The surface that this antibody Fv covered on its target, a DeoR-family transcriptional regulator of fatty acid and phospholipid biosynthesis, had two parts. One was the N-terminal tail with the nearby helices, and the other was a stretch of β-strands bearing both hydrophobic and charged side chains. All structures and binding effects described here were model predictions, and experiments might show something different.

Target sequence: MKKKSKAQRQKELIDMLKTDPFYTDEELSSLFDVSIQTIRLDRMSLNIPELRERVKSIAETQSSKVKTLGVKEITGEIIDLSVGRLGISMLEVTQDMIYSKTNTLKDTYIFSLADSLAMAIIDAPKVIMRVANVKSFKLIEQQDRLIAKAEVYRNIDKKHYVKVVINNKAQEQIFRGKFIFEELD

Starting binder: VH: DVQLVESGGGLVQPGGSRKLSCAASGFTFPGFDMHWVRQAPEMGLEWVAYIKLLSDKTYYGDTVKGRFTISRDNPKNTLFLQMTSLRSEDTAMYYCARHARSPFFPLYAMDYWGQGTSVTVSS VL: NIMLTQSPSSLAVSAGERVTMSCKSTQSLYSDKEQENLLAWYQQKPGQSPKLLIYWESTRASGVPDRFTGSGSGTDFTLTINSVQPEDLAVYYCHQGYKGYTFGGGTKLEIK

Computed backbone of the complex, before any changes:
Amino acid sequence: MKKKSKAQRQKELIDMLKTDPFYTDEELSSLFDVSIQTIRLDRMSLNIPELRERVKSIAETQSSKVKTLGVKEITGEIIDLSVGRLGISMLEVTQDMIYSKTNTLKDTYIFSLADSLAMAIIDAPKVIMRVANVKSFKLIEQQDRLIAKAEVYRNIDKKHYVKVVINNKAQEQIFRGKFIFEELD
Amino acid sequence: DVQLVESGGGLVQPGGSRKLSCAASGFTFPGFDMHWVRQAPEMGLEWVAYIKLLSDKTYYGDTVKGRFTISRDNPKNTLFLQMTSLRSEDTAMYYCARHARSPFFPLYAMDYWGQGTSVTVSS
Amino acid sequence: NIMLTQSPSSLAVSAGERVTMSCKSTQSLYSDKEQENLLAWYQQKPGQSPKLLIYWESTRASGVPDRFTGSGSGTDFTLTINSVQPEDLAVYYCHQGYKGYTFGGGTKLEIK
Repeated sequence: MKKKSKAQRQKELIDMLKTDPFYTDEELSSLFDVSIQTIRLDRMSLNIPELRERVKSIAETQSSKVKTLGVKEITGEIIDLSVGRLGISMLEVTQDMIYSKTNTLKDTYIFSLADSLAMAIIDAPKVIMRVANVKSFKLIEQQDRLIAKAEVYRNIDKKHYVKVVINNKAQEQIFRGKFIFEELD
Repeated sequence: DVQLVESGGGLVQPGGSRKLSCAASGFTFPGFDMHWVRQAPEMGLEWVAYIKLLSDKTYYGDTVKGRFTISRDNPKNTLFLQMTSLRSEDTAMYYCARHARSPFFPLYAMDYWGQGTSVTVSS
Repeated sequence: NIMLTQSPSSLAVSAGERVTMSCKSTQSLYSDKEQENLLAWYQQKPGQSPKLLIYWESTRASGVPDRFTGSGSGTDFTLTINSVQPEDLAVYYCHQGYKGYTFGGGTKLEIK
């Protein structure tokens, strides 16, 4: 078998980061079976900033594209958005979001993160939720980072069907939601 | 174009060993889970093995568990199936197949298949 | 282990006819995580490898003609070809991804 070229590896790296912009250099190193330094050089060659910088610079731009919600109605930060198709958002869990007696994240923040992202990716100005089908898999006990990924998987008439999955910092799935939104008017 | 090309088949005696390869091109191979599926002559499809993209988890069908090992080499875009303790009932066409996914989420179906490589176990 | 039983094992029809074939599972294929039945259908033309037609019971894969429709009820699933074309000559397999990965025995479709 021929070993893939540097150019081909870099093209695949771009594709991987489009799927999950939160892949760490360690994870990419494992996936491509190259050193972490090779991954860093690839990112530099491709003008891809480090993880923290990627998140900060993107979030401010993406929120302006949302049709269904005002900027202040979005929970967390939108990192990537293709209206009508998909989106990614992030929430840094802070102590004020934690129940004092259980030391677990308030479920209202988890649901709001999912709901606001699901609405944010809909290509229509006015929608209301008709159905929410949700399941929680893991508790969040202290400071963590939640990554929400949403896709529009079906459009029928004036109804938009959205799937949302939320992972914790360790990339464990903590929540899944399937939502049906209906356009008003 | 997505392509999956299997190789390494052929005639082998019972109890023997064989390693199959699958060369992938036209897609970002490291980002996909992969399968092996086999089809005995004039028979249906039988799932053989599954490997996740990080190679951290592998799964096997009951008929091959303990005898076959799935592995991958992401730098070379290659999937492998190491077969040992081969039996006549392992005679089949062996396909590699890509685990389907949406942009963010793995599915369960196999959206692209190679043309197969034939393994014959006969004395 | 989940077993899939397909029927009939073979059939022959004229071009333009409607064809229906069955896949029965020994247990539910409904994934609570996905809120979908994890059943797929594949087409294998003579001398070719399988191609994905349907997943999530009724969702057509990209590029699959509208004449192919999937449906189901409980543990019983159906693939329908509304107006069979000559190129639809193939063996059709159902497949589950709920626990492991199991294929049905196949239904051979011939065109008169």

Binder residues carry the prefix H: for the heavy chain or L: for the light chain, and unprefixed residues belong to the target. Numbering runs sequentially along each chain rather than following an antibody scheme. Each mutant was made from, and compared with, the best design up to that point, called the parent sequence.

## Mutant 1: H:Gly31 and H:Phe105

With H:p.Gly31Phe and H:p.Phe105Trp, predicted affinity was compromised. In the parent sequence, H:Gly31 of CDR-H1 only grazed Met16, while H:Phe105 of CDR-H3 lay against Lys149, Glu151, Lys163 and Val165. The mutant could not be placed reliably on the target, so its contacts were unknown. Both changes added bulk and either might have crowded the interface, but their effects could not be separated. Neither was kept.

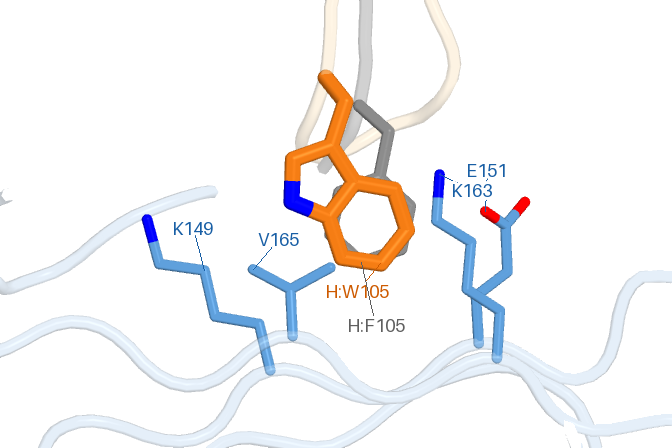
H:p.Phe105Trp is shown near Lys149, Glu151, Lys163 and Val165, with the old side chain gray, the new one orange and target residues blue. In every panel, a dashed line is a polar contact in that particular model; the text goes by what most predictions agree on, which may be fewer bonds.

## Mutant 2: H:Thr28 and H:Ser102

The binder carrying H:p.Thr28Ile and H:p.Ser102Thr outperformed the parent sequence in predicted binding. H:Thr28, in CDR-H1, had rested on Glu12 and Met16 and hydrogen-bonded to Asp15. Isoleucine gave up that bond and packed against Asp15 and Met16, plausibly a good trade beside a hydrophobic methionine. In CDR-H3, H:Thr102 added a methyl group while preserving serine's hydrogen bond to Glu151.

Contacts also shifted in the light chain, where L:Glu34 exchanged its salt bridge with Lys163 for a backbone hydrogen bond. Neither change could be credited alone, and both were carried forward.

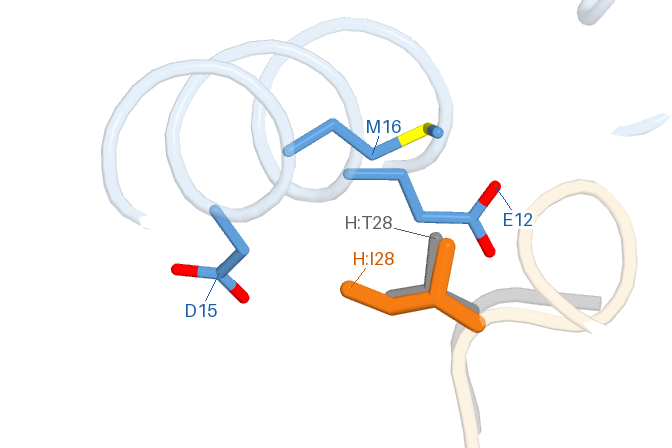
H:p.Thr28Ile is shown with Glu12, Asp15 and Met16.

## Mutant 3: H:Leu53

The model suggested that H:p.Leu53Asn made little difference to recognition of the target. This CDR-H2 residue only brushed Leu31, whether it was leucine or asparagine, and elsewhere H:Ile28 lost its packing on Asp15. So marginal a contact probably explained why a polar amide could stand in for a hydrophobic side chain. The parent sequence was retained.

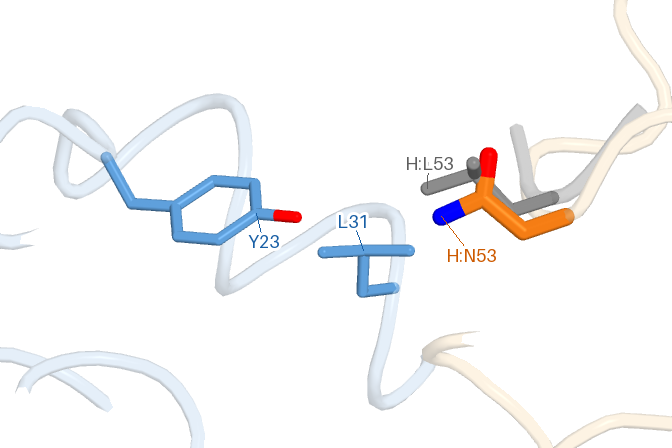
H:p.Leu53Asn is shown with Tyr23 and Leu31.

## Mutant 4: H:Phe27 and H:Pro103

As for H:p.Phe27Leu with H:p.Pro103Val, this mutant was predicted to bind more loosely. Position H:27, in CDR-H1, had no consistent target contact before or after. H:Pro103 had packed on Leu86 and Glu151, whereas valine packed on Thr19 and Leu86 and made a backbone hydrogen bond to Glu151. Farther away, L:Glu36 and L:Trp56 lost their contacts with Lys163, although L:Glu34 regained its salt bridge there and other contacts appeared.

This mixture did not clearly explain the result. Proline may have held CDR-H3 in shape, or the phenylalanine may have supported CDR-H1 from within. Both changes were dropped.

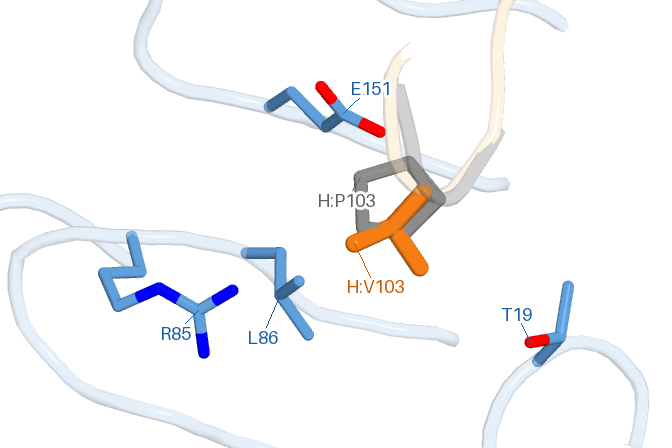
H:p.Pro103Val is shown with Thr19, Arg85, Leu86 and Glu151.

## Mutant 5: L:Glu36 and L:Thr59

Once L:p.Glu36Asp and L:p.Thr59Ile were introduced, the modelled interaction strengthened. In CDR-L1, aspartate kept the salt bridges that glutamate had made with Lys163 and Lys178, using a shorter and less flexible side chain. In CDR-L2, L:Thr59 had made no lasting contact, but isoleucine packed against Tyr153.

An aliphatic group against an aromatic ring was a plausible source of the gain, though the aspartate could also have contributed. Both changes entered the parent sequence.

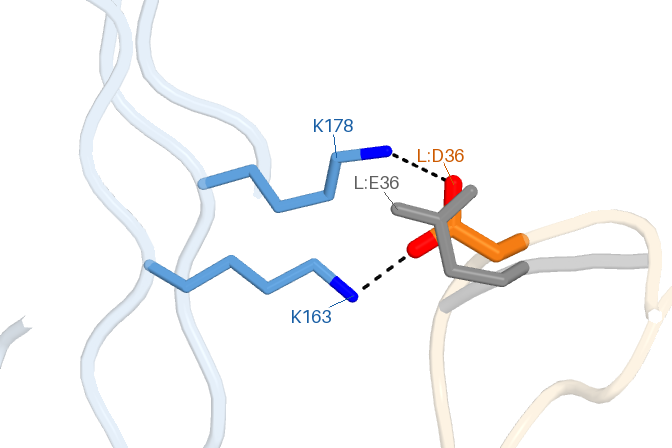
L:p.Glu36Asp is shown with Lys163 and Lys178.

## Mutant 6: H:Thr102 and L:Asp32

Together, H:p.Thr102Ala and L:p.Asp32Val were a large loss for predicted binding. H:Thr102 had hydrogen-bonded to Glu151, and L:Asp32 of CDR-L1 had lain against Lys135 and formed a salt bridge with it. Alanine has no hydroxyl and valine no charge, so neither could reproduce those polar interactions. No dependable model of the complex emerged, and it remained unclear which removal mattered more. The pair was discarded.

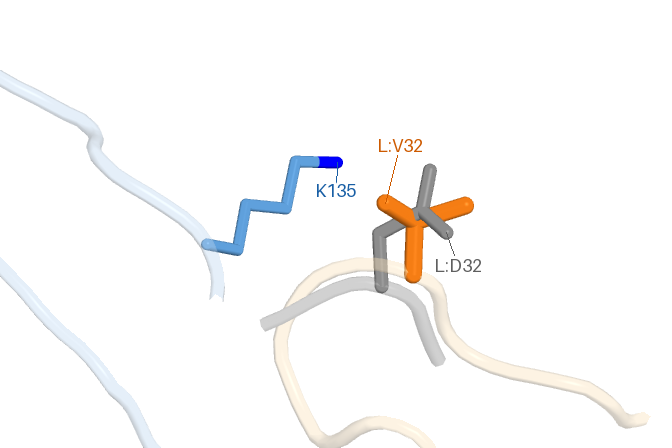
L:p.Asp32Val is shown beside Lys135, with the mutant superimposed on the parent pose.

## Mutant 7: H:Phe104 and L:Asp36

For H:p.Phe104Gln with L:p.Asp36Lys, predicted affinity was severely compromised. The ring of H:Phe104 had sat among Leu86, Ile88, Lys149, Ala150 and Glu151, on a largely nonpolar patch that a glutamine amide would be expected to suit poorly. At L:36, a positive charge replaced the carboxylate that had paired with Lys163 and Lys178, inviting repulsion.

Either change could have accounted for the result, and the mutant's placement was too uncertain to distinguish them. The parent sequence stood.

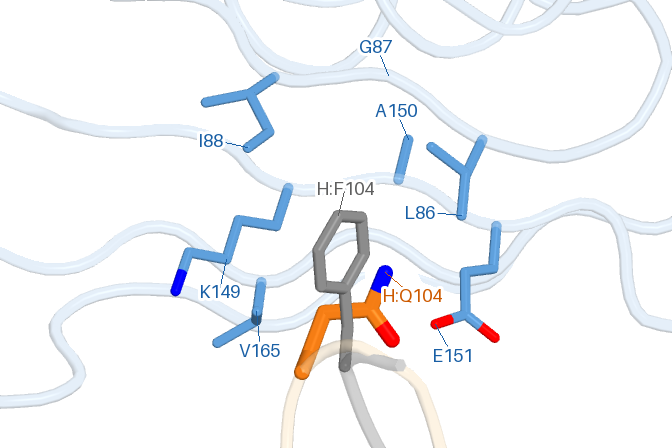
H:p.Phe104Gln is superimposed on the parent pose near Leu86, Ile88, Lys149, Ala150 and Glu151.

## Mutant 8: L:Trp56

Carrying L:p.Trp56Phe, the binder underperformed the parent sequence in predicted binding. The CDR-L2 tryptophan had packed on Lys163, but the smaller phenylalanine made no steady contact with the target. L:Asp36 also lost its salt bridge to Lys163, and H:Phe105 lost its packing on Val164 and Arg176. A new salt bridge from L:Glu34 to Lys163 and packing of L:Gln35 on Asn133 apparently did not compensate.

The broad indole may have held the lysine in a position that suited its neighbors. Because this change came alone, the loss could be assigned to it, and tryptophan stayed.

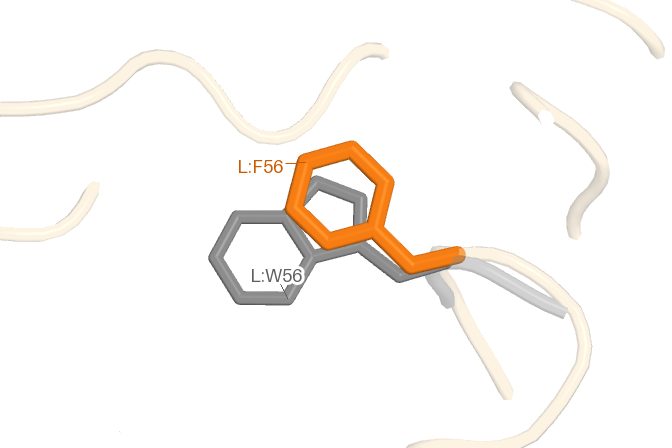
L:p.Trp56Phe is shown with the old binder superimposed on the new pose and no target residue near enough to draw.

## Mutant 9: L:Glu34 and L:Asp36

The model suggested that L:p.Glu34Asp with L:p.Asp36Ser greatly hindered recognition of the target. In the parent sequence, L:Glu34 formed a salt bridge with Arg176, and L:Asp36 paired with Lys163 and Lys178. One change shortened an acid's reach, and the other removed a charge altogether. Poorer pairing with this basic cluster was a reasonable inference, although no trustworthy pose was available to confirm it. Neither change was adopted.

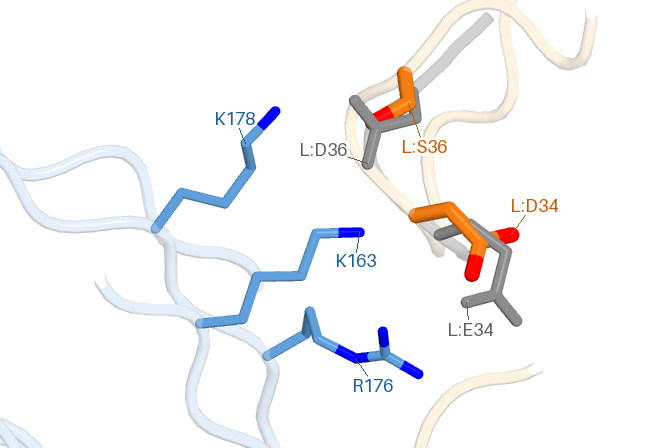
L:p.Asp36Ser and L:p.Glu34Asp are superimposed on the parent pose near Lys163, Arg176 and Lys178.

## Mutant 10: H:Pro103 and H:Phe104

With H:p.Pro103Gln and H:p.Phe104Ala, the binder was predicted to hold the target much more loosely. These adjacent CDR-H3 residues had both packed on Leu86 and Glu151, with the phenylalanine extending to Ile88, Lys149 and Ala150. Alanine could cover little of that surface, and glutamine lacked proline's backbone constraint.

The complex could not be modelled with confidence, and the changes were dropped. As in mutant 7, the phenylalanine was removed alongside another change, so its importance was suggested but not isolated.

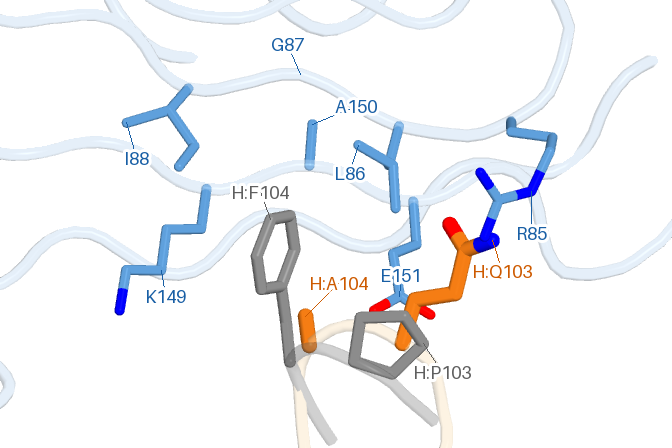
H:p.Phe104Ala and H:p.Pro103Gln are superimposed on the parent pose near Arg85, Leu86, Ile88, Lys149, Ala150 and Glu151.

## Mutant 11: L:Gln35

Once L:p.Gln35Leu was introduced, the predicted interaction grew stronger. This CDR-L1 glutamine had hydrogen-bonded to Asn133 and packed on Arg176 and Lys178. Leucine surrendered that bond but nestled against Asn133, Val134, Arg176, Gly177 and Lys178, keeping the backbone hydrogen bond to Lys178. The heavy chain also gained packing, with H:Ile28 on Glu12, H:Pro30 on Phe32 and H:Lys76 on Lys3.

Arginine and lysine have long hydrocarbon stems, so a site lined with them can suit a nonpolar side chain. That probably applied here, and the change was carried forward.

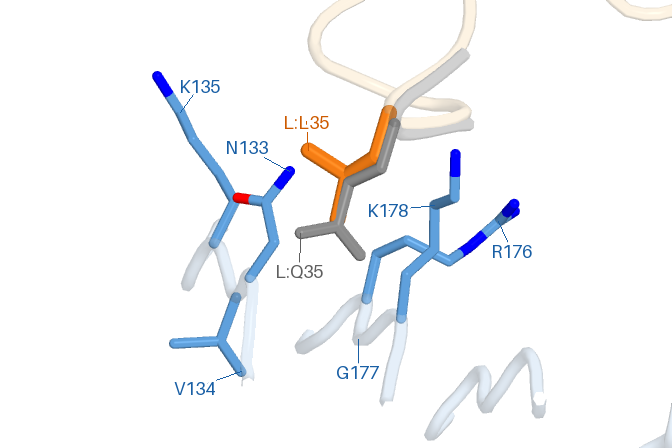
L:p.Gln35Leu is shown near Asn133, Val134, Arg176, Gly177 and Lys178, with the old binder superimposed on the new pose.

## Mutant 12: H:Phe105 and L:Glu34

The combination of H:p.Phe105Tyr and L:p.Glu34Asp was a heavy loss for modelled binding. H:Phe105 had been packed against Glu151, Lys163, Val164, Val165 and Arg176, while L:Glu34 made a backbone hydrogen bond to Lys163 and a salt bridge with Arg176. Tyrosine's hydroxyl might have lacked room or a partner, and aspartate might have fallen short of the arginine. With no reliable pose and two changes at once, both ideas remained conjecture. The parent sequence was unchanged.

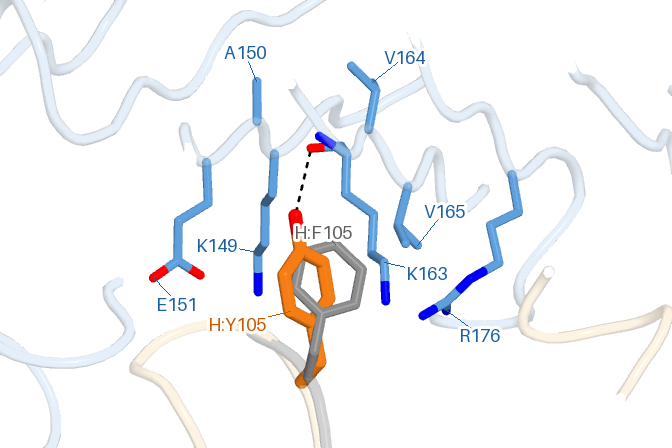
H:p.Phe105Tyr is shown near Glu151, Lys163, Val164, Val165 and Arg176.

## Mutant 13: H:Phe105

With H:p.Phe105Val alone, predicted affinity fell sharply. No credible placement was found, and the change was rejected. Valine is hydrophobic but short, and it probably could not span the surface from Glu151 to Arg176 as the phenyl ring had. Alongside the less conclusive tryptophan and tyrosine mutants, this suggested a site that needed the right size and shape as well as nonpolar character.

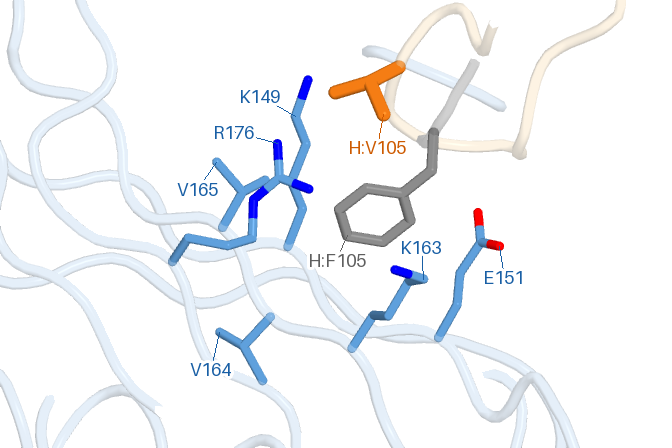
H:p.Phe105Val is superimposed on the parent pose near Glu151, Lys163, Val164, Val165 and Arg176.

## Mutant 14: L:Leu35

The binder bearing L:p.Leu35Tyr fell far short of the parent sequence in predicted binding. Tyrosine retained most of leucine's contacts, exchanged packing on Gly177 for Lys135, and added hydrogen bonds to the backbone of Val134 and Lys135. In the heavy chain, H:Phe104 gained Gly87, but H:Pro30 lost Phe32, H:Lys76 lost Lys3 and H:Pro103 lost Glu151.

These contacts did not readily explain so large a drop, though the bulkier ring may have shifted how the whole Fv sat. Leucine was kept.

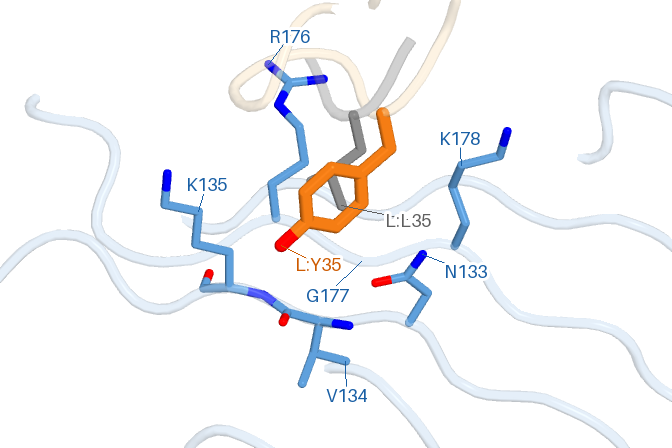
L:p.Leu35Tyr is shown with Asn133, Val134, Lys135, Arg176, Gly177 and Lys178.

## The final design

The best design overall was mutant 11, which combined H:p.Thr28Ile, H:p.Ser102Thr, L:p.Gln35Leu, L:p.Glu36Asp and L:p.Thr59Ile. It was predicted to bind far better than the starting binder, and its interface was modelled with confidence.

Final binder: VH: DVQLVESGGGLVQPGGSRKLSCAASGFIFPGFDMHWVRQAPEMGLEWVAYIKLLSDKTYYGDTVKGRFTISRDNPKNTLFLQMTSLRSEDTAMYYCARHARTPFFPLYAMDYWGQGTSVTVSS VL: NIMLTQSPSSLAVSAGERVTMSCKSTQSLYSDKELDNLLAWYQQKPGQSPKLLIYWESIRASGVPDRFTGSGSGTDFTLTINSVQPEDLAVYYCHQGYKGYTFGGGTKLEIK

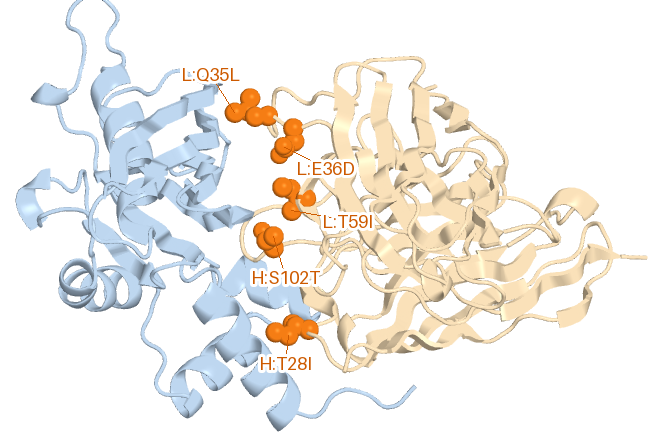
The final complex is shown with the target pale blue, the binder pale orange and side chains that differ from the start as orange spheres.

## What the target wanted

On the strands, the predictions favored a CDR-H3 with a hydroxyl at H:102 for Glu151, proline at H:103, and phenylalanines at H:104 and H:105 over the surface around Leu86, Ile88 and Val165. They favored acids at L:32, L:34 and L:36 facing Lys135, Arg176, Lys163 and Lys178, with a compact, nonpolar leucine at L:35. Tryptophan at L:56 and isoleucine at L:59 covered Lys163 and Tyr153. The evidence was clearest at H:105, L:35 and L:56, where changes were made singly.

On the helical side, the best model placed isoleucine at H:28 against Met16, and H:53 tolerated a polar residue. Framework residues H:74 to H:78 contacted the N-terminal tail and the region around Phe32, but were never varied.

The predictions argued against shrinking H:Phe105 or L:Trp56 and against tyrosine at L:35, despite its extra hydrogen bonds. With the weaker support of paired changes, they also disfavored enlarging H:Phe105, replacing H:Pro103 or H:Phe104, removing the H:102 hydroxyl, shortening L:Glu34, and neutralizing or reversing the CDR-L1 acids.